Q: A phenylalanine stands out on one helix of this site, among many aspartates. What protein is it part of, and what is the binder?

A: The target is a TfoX/Sxy family protein from Rhodobacterales, possibly just one domain, and the binder is an antibody Fv. All the structures and binding effects here come from computation, not measurement.

Q: These are the starting sequences.

Target: MSLSDGDIAFAVDLFADLGALTTRKMFGGMCLYHDGTVFALQSSDGRLYLKTKDPIGLFDSQTDQFHNMPYYAVPEDLLDDPDAACAAARTALMALA

Antibody: VH: QVQLVQSGAEVKKPGSSVKVSCKASGGSINKIAISWVRQAPGQGLEWMGWIMQIYGKKNYAQKFQGRVIITADESSNTAYMELNSLKSEDTAVYYCAKRPSRSELGLPDIYGGAFAIWGQGTMVTVSS VL: DIVLTQTPLSLPVSLGDQASISCRSSQSLVYYLGIIALHWYLQKPGQSPKLLIYKVSNRASGVPDRFSGSGSGTDFTLKISRVEAEDLGVYFCSQKNQGSPLTFGAGTKLELK

How are residues named?

A: Numbering is sequential along each chain, not by an antibody scheme. Antibody residues are marked heavy or light, and unmarked ones, like that phenylalanine, F10, are the target's. Each design is built on the running best and compared with it.

Q: What does heavy K31→R + light Y31→L do?

A: Heavy K31, in CDR-H1, forms a salt bridge with D13, while light Y31, in CDR-L1, hydrogen-bonds to D81 and rests against A84. The design is a poorer predicted binder, with no reliable pose. Arginine keeps the charge and leucine cannot make the side-chain hydrogen bond, but neither mutation can be blamed separately.

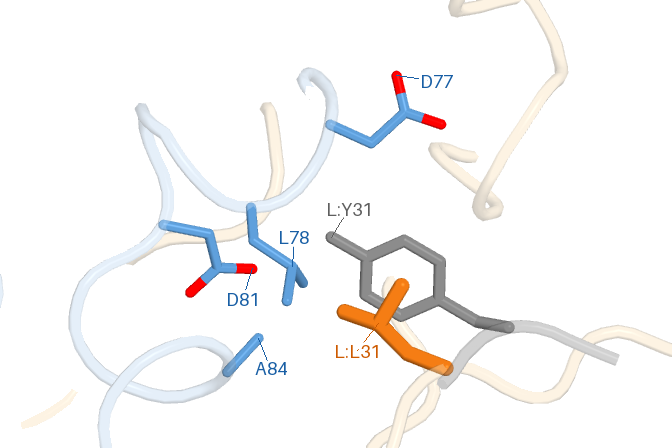
Light Y31→L near target D77, L78, D81 and A84, with the old side chain gray, the new one orange and the target blue. These views use one predicted model apiece and draw its polar contacts as dashes; a bond that most other predictions lack is treated as absent in the text.

Q: And light L33→W?

A: This CDR-L1 leucine lies against A87 and A88. The mutation is predicted to be neutral. Tryptophan contacts L78, A84 and A88 and gains hydrogen bonds with L58 and D60, but light Y31 loses its bond to D81, so the changes may cancel.

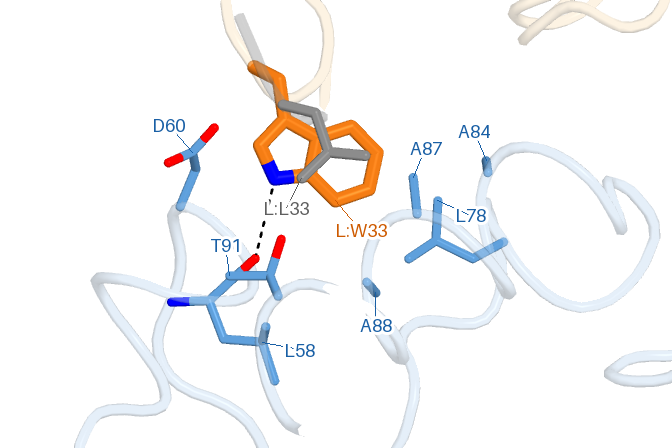
Light L33→W with target L58, D60, L78, A84, A87 and A88.

Q: What about heavy P108→H?

A: The proline, in CDR-H3, has no lasting target contact. Replacing it is predicted to be harmless. Histidine makes none either, which probably explains the tolerance.

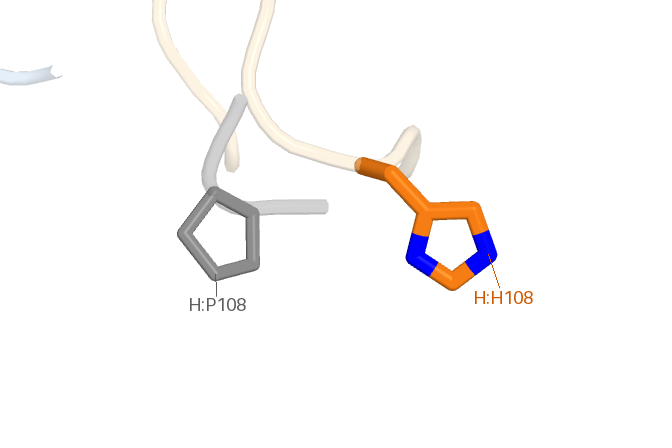
Heavy P108→H, with the old binder laid onto the new pose and no target residue close enough to draw.

Q: How does heavy R102→K + heavy Y111→F fare?

A: In CDR-H3, the arginine forms a salt bridge with D83 and the tyrosine grazes D81. Predicted binding is about unchanged. Lysine only brushes D17, and heavy R99 loses its hydrogen bond to the D80 backbone, but phenylalanine settles against D83 and A84, perhaps compensating.

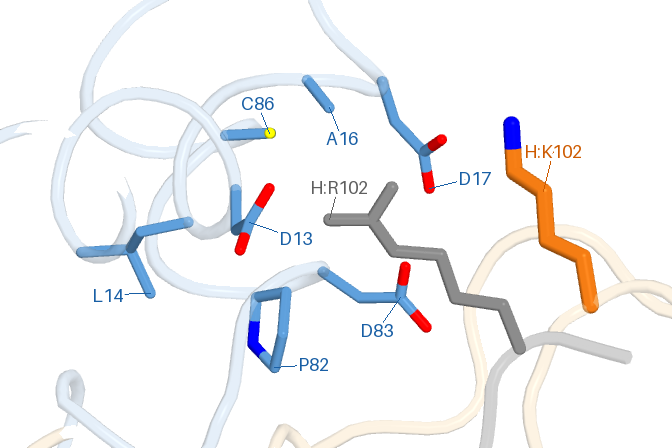
Heavy R102→K near target D13, D17, P82 and D83.

Q: What happens with heavy G112→R?

A: This CDR-H3 glycine hydrogen-bonds to D81 through its backbone. The mutation is predicted to impair binding severely, and no dependable pose emerges. Arginine might seem suited to an acidic surface, but such a close backbone approach probably leaves it no room.

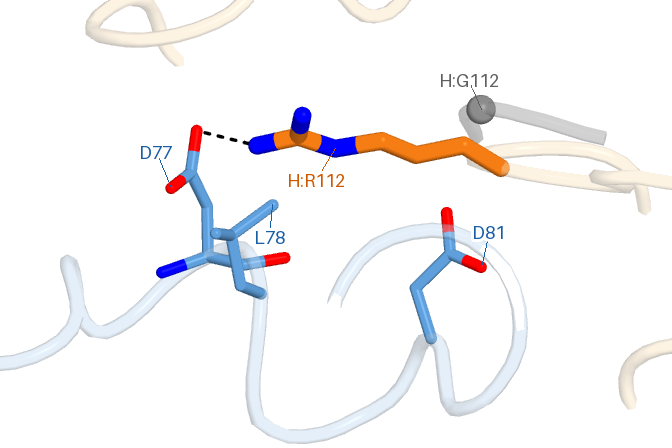
Heavy G112→R near target D77, L78 and D81.

Q: And light Y31→A?

A: The tyrosine bonds to D81 and leans on A84. Alanine gives a far poorer predicted binder, whose placement is uncertain. A methyl group presumably replaces neither the ring's surface nor the hydroxyl's reach.

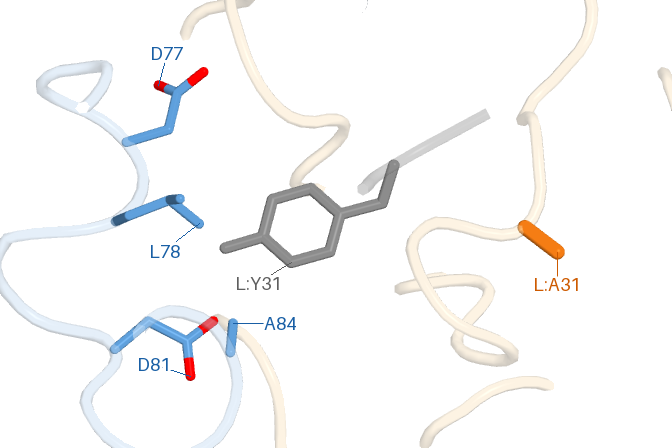
Light Y31→A, laid onto the earlier design's pose, with target D77, L78, D81 and A84.

Q: What of its neighbor, light Y32→V?

A: This tyrosine contacts F59, P75, D77 and L78 and hydrogen-bonds to D77. The mutation is predicted to improve binding, and the design becomes the running best. Valine keeps only L78, but light V30 now meets D60, light Y31 reaches L78, and light Q98 bonds to the F59 backbone. Although some neighboring contacts go, the smaller side chain may let the loops seat better.

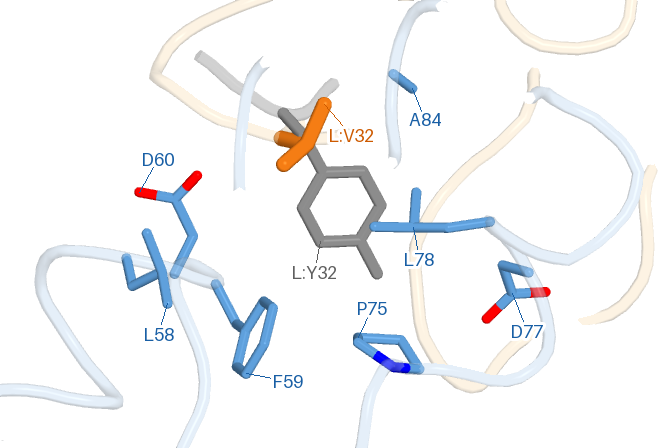
Light Y32→V with target F59, D60, P75, D77 and L78.

Q: What does heavy I110→G do?

A: The isoleucine, in CDR-H3, sits against D83 and A84. Removing its side chain is predicted to be harmless. Glycine only skims D81, D83 and A84, and heavy R99 loses its bond to the D80 backbone. The contacts do not explain why this costs so little.

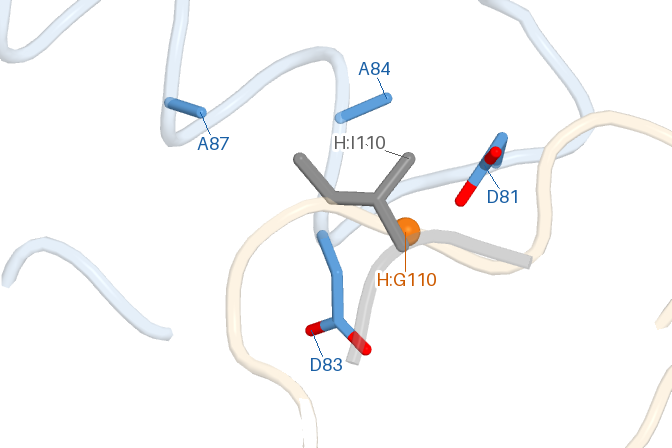
Heavy I110→G near target D81, D83, A84 and A87.

Q: And light Y31→F?

A: In the running best, this tyrosine touches L78 and A84 and hydrogen-bonds to D81 and the D77 backbone. The mutation is predicted to be harmful. Phenylalanine lies against D77, L78 and A84 without hydrogen bonding, which suggests that the hydroxyl itself matters.

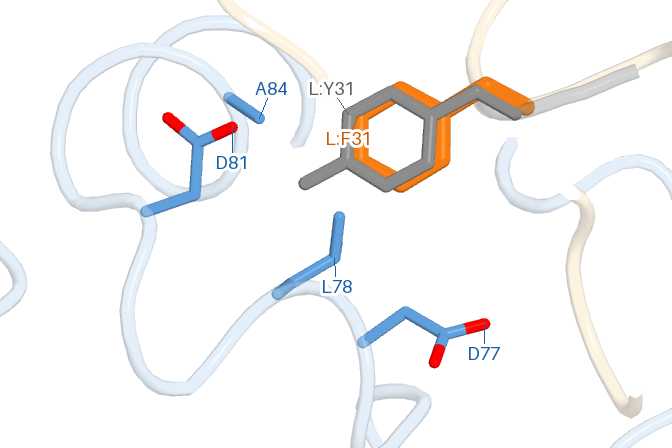
Light Y31→F with target D77, L78, D81 and A84.

Q: How about light Y31→M?

A: It replaces the same tyrosine, with its links to D77, L78, D81 and A84. The result is a much poorer predicted binder that finds no convincing pose. Methionine has neither ring nor hydroxyl, and the substitutions here together suggest that both contribute.

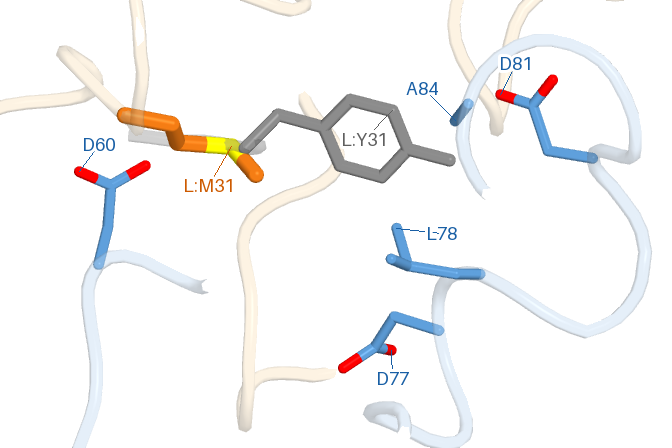
Light Y31→M, laid onto the earlier design's pose, near target D77, L78, D81 and A84.

Q: What follows from light V32→R?

A: The valine rests against L78. Arginine is predicted to impair binding sharply, leaving the pose unresolved. Despite the nearby aspartates, a long, charged side chain probably fits badly in this hydrophobic spot.

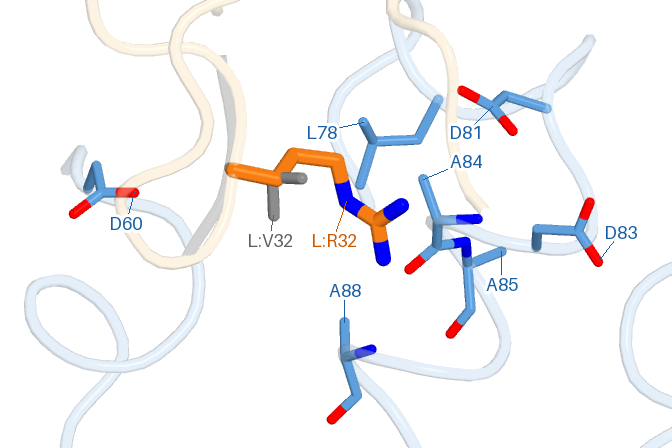
Light V32→R, laid onto the earlier design's pose, near target D60, L78, D81 and A84.

Q: And light K96→W + light Q98→S?

A: In CDR-L3, the lysine contacts D77, while the glutamine touches P75 and hydrogen-bonds to S61 and the F59 backbone. The pair is predicted to be very harmful, and no trustworthy pose remains. Lost charge beside D77, tryptophan's bulk or serine's short reach could each be responsible.

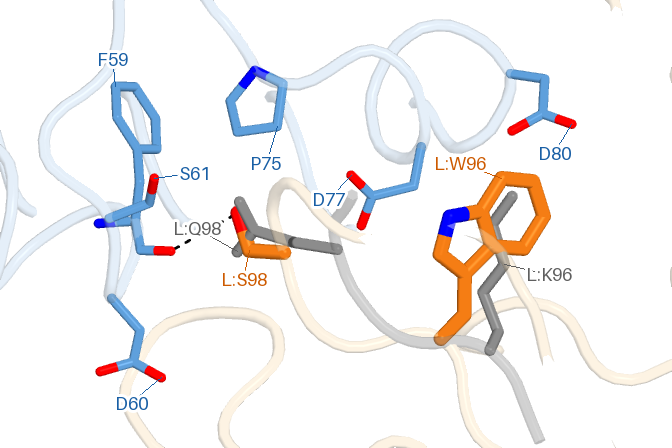
Light K96→W + light Q98→S near target F59, S61, P75 and D77.

Q: What about heavy Y55→M?

A: This CDR-H2 tyrosine covers A9, F10 and D13 and hydrogen-bonds to D13. With methionine the design is a far poorer predicted binder, and its docking is unclear. Tyrosine likely suits this helix by offering both a flat face for F10 and a hydroxyl for the aspartate.

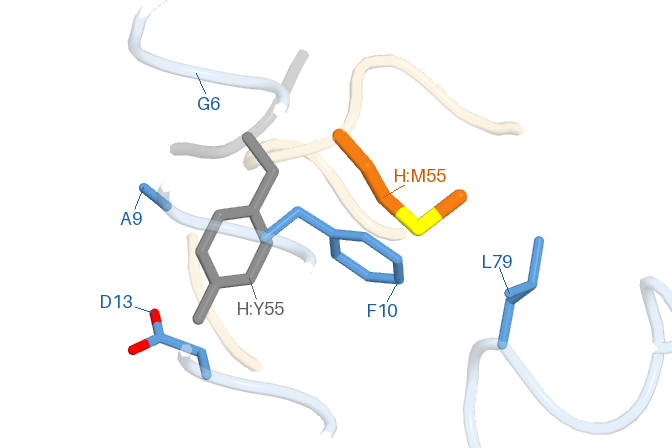
Heavy Y55→M with target A9, F10 and D13.

Q: How does heavy D109→Y + heavy I110→V turn out?

A: The aspartate, in CDR-H3, just grazes D83, and the isoleucine contacts D83 and A84. Together the mutations are predicted to impair binding greatly, with no credible pose. Since glycine is tolerated at heavy 110, the new tyrosine is the likelier cause, though this design does not isolate it.

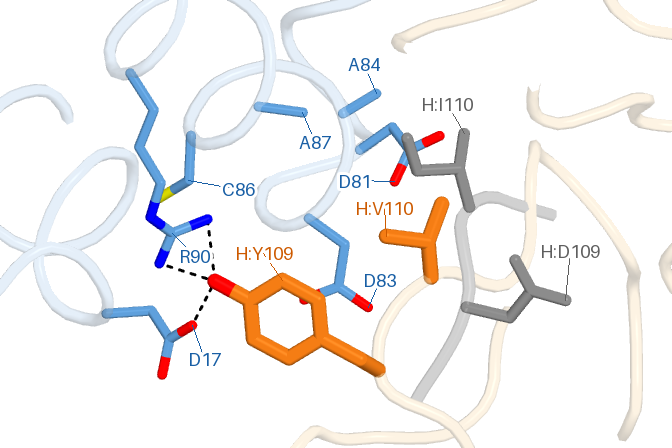
Heavy D109→Y + heavy I110→V near target D81, D83, A84 and A87.

Q: And light L29→I?

A: This CDR-L1 leucine makes no consistent contact with the target. The mutation is predicted to be helpful and joins the running best. Isoleucine stays off the target too, but light V32 gains contact with F59, so the different branching may subtly reshape the loop.

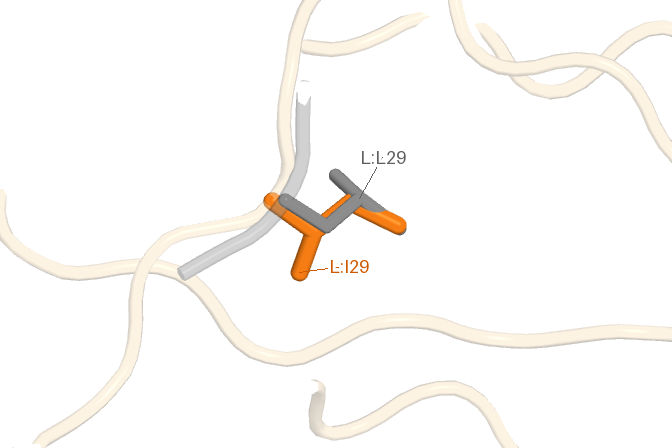
Light L29→I, with no target residue close enough to draw.

Q: What does heavy I110→F + light N97→S do?

A: The isoleucine now lies along D83, A84 and A87, and the asparagine, in CDR-L3, brushes D77. This design is a better predicted binder, and both mutations carry forward. Each new residue keeps the same partners, while heavy R99 gains a salt bridge with D81 and heavy L107 reaches D17. The larger ring may settle CDR-H3, but the credit cannot be divided.

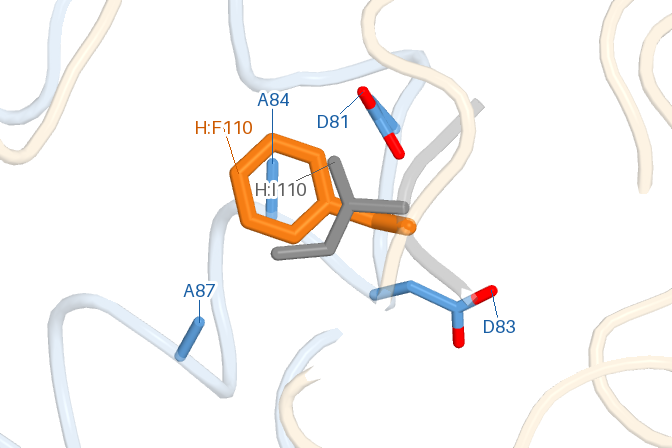
Heavy I110→F with target D81, D83, A84 and A87.

Q: And heavy D109→W?

A: The aspartate has only glancing contact with D83. Tryptophan is predicted to impair binding. It adds no real contact, and heavy R99, heavy L107 and light V32 lose packing with D81, D17 and F59, respectively. As with tyrosine here, a bulky ring may disturb the loop's shape.

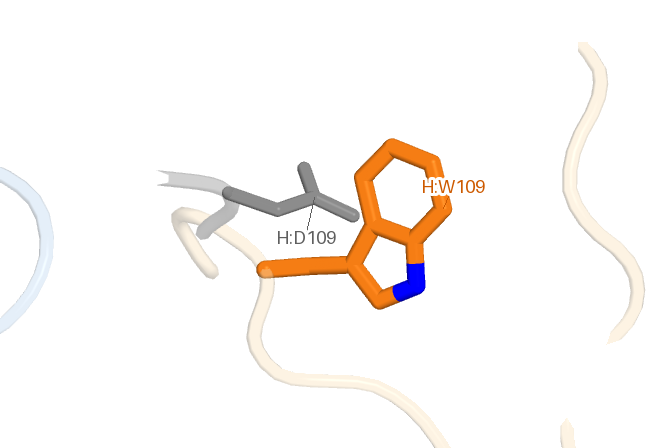
Heavy D109→W, with no target residue close enough to draw.

Q: What about light Q98→L?

A: The glutamine touches P75 and hydrogen-bonds to S61 and the F59 backbone. Leucine is predicted to improve binding, making this the running best. It nestles against F59, P75, D77 and L78, and light K96 gains a salt bridge with D77. Light V32 trades F59 for A84 and A88, and CDR-L1 loses backbone bonds to D60. Covering this largely hydrophobic patch seems to outweigh the lost hydrogen bonds.

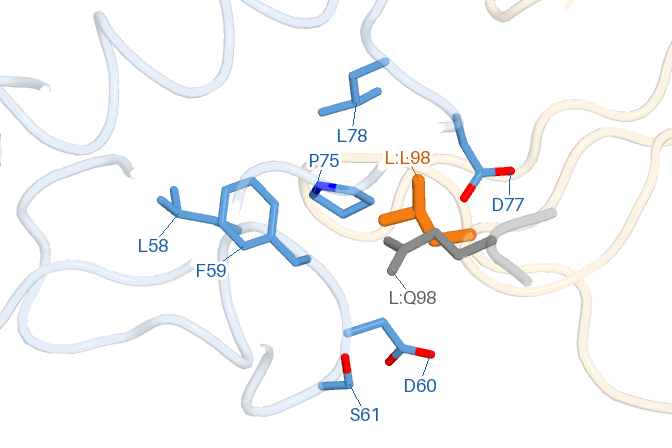
Light Q98→L with target F59, S61, P75, D77 and L78.

Q: Which design is best overall?

A: That one, which carries heavy I110→F + light L29→I + light Y32→V + light N97→S + light Q98→L. It is a far better predicted binder than the start, with a confidently modelled interface.

Final sequences: VH: QVQLVQSGAEVKKPGSSVKVSCKASGGSINKIAISWVRQAPGQGLEWMGWIMQIYGKKNYAQKFQGRVIITADESSNTAYMELNSLKSEDTAVYYCAKRPSRSELGLPDFYGGAFAIWGQGTMVTVSS VL: DIVLTQTPLSLPVSLGDQASISCRSSQSIVYVLGIIALHWYLQKPGQSPKLLIYKVSNRASGVPDRFSGSGSGTDFTLKISRVEAEDLGVYFCSQKSLGSPLTFGAGTKLELK

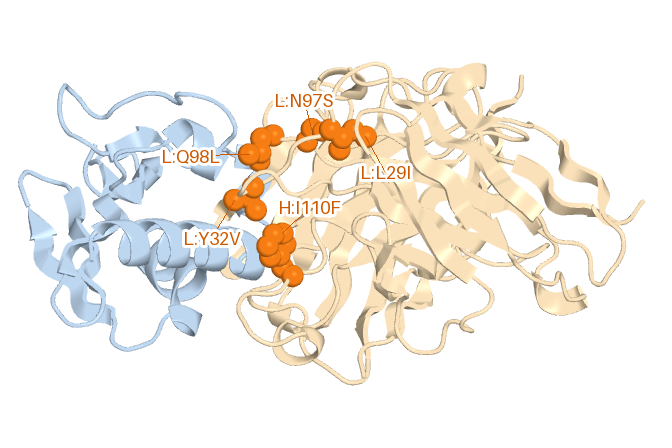
The final complex, with the target pale blue, the binder pale orange and the side chains that differ from the start as orange spheres.

Q: What does this target want from a binder?

A: The predictions favor tyrosines where hydrophobic surface meets an aspartate: heavy Y55 over F10 and D13, and light Y31 between L78, A84 and D81. They favor moderately sized aliphatic residues on the hydrophobic patch, with light V32 against L78, A84 and A88 and light L98 against F59, P75 and L78, supported indirectly by light I29. Heavy F110 covers D83, A84 and A87, though its own contribution is uncertain.

Positive side chains meet the surrounding acids: heavy K31 at D13, heavy R99 at D80, heavy R102 at D17 and D83, and light K96 at D77. Yet an acidic site does not welcome added charge everywhere. The predictions argue against arginine at light 32 or in place of heavy G112, against large aromatics at heavy 109, and against giving up either key tyrosine.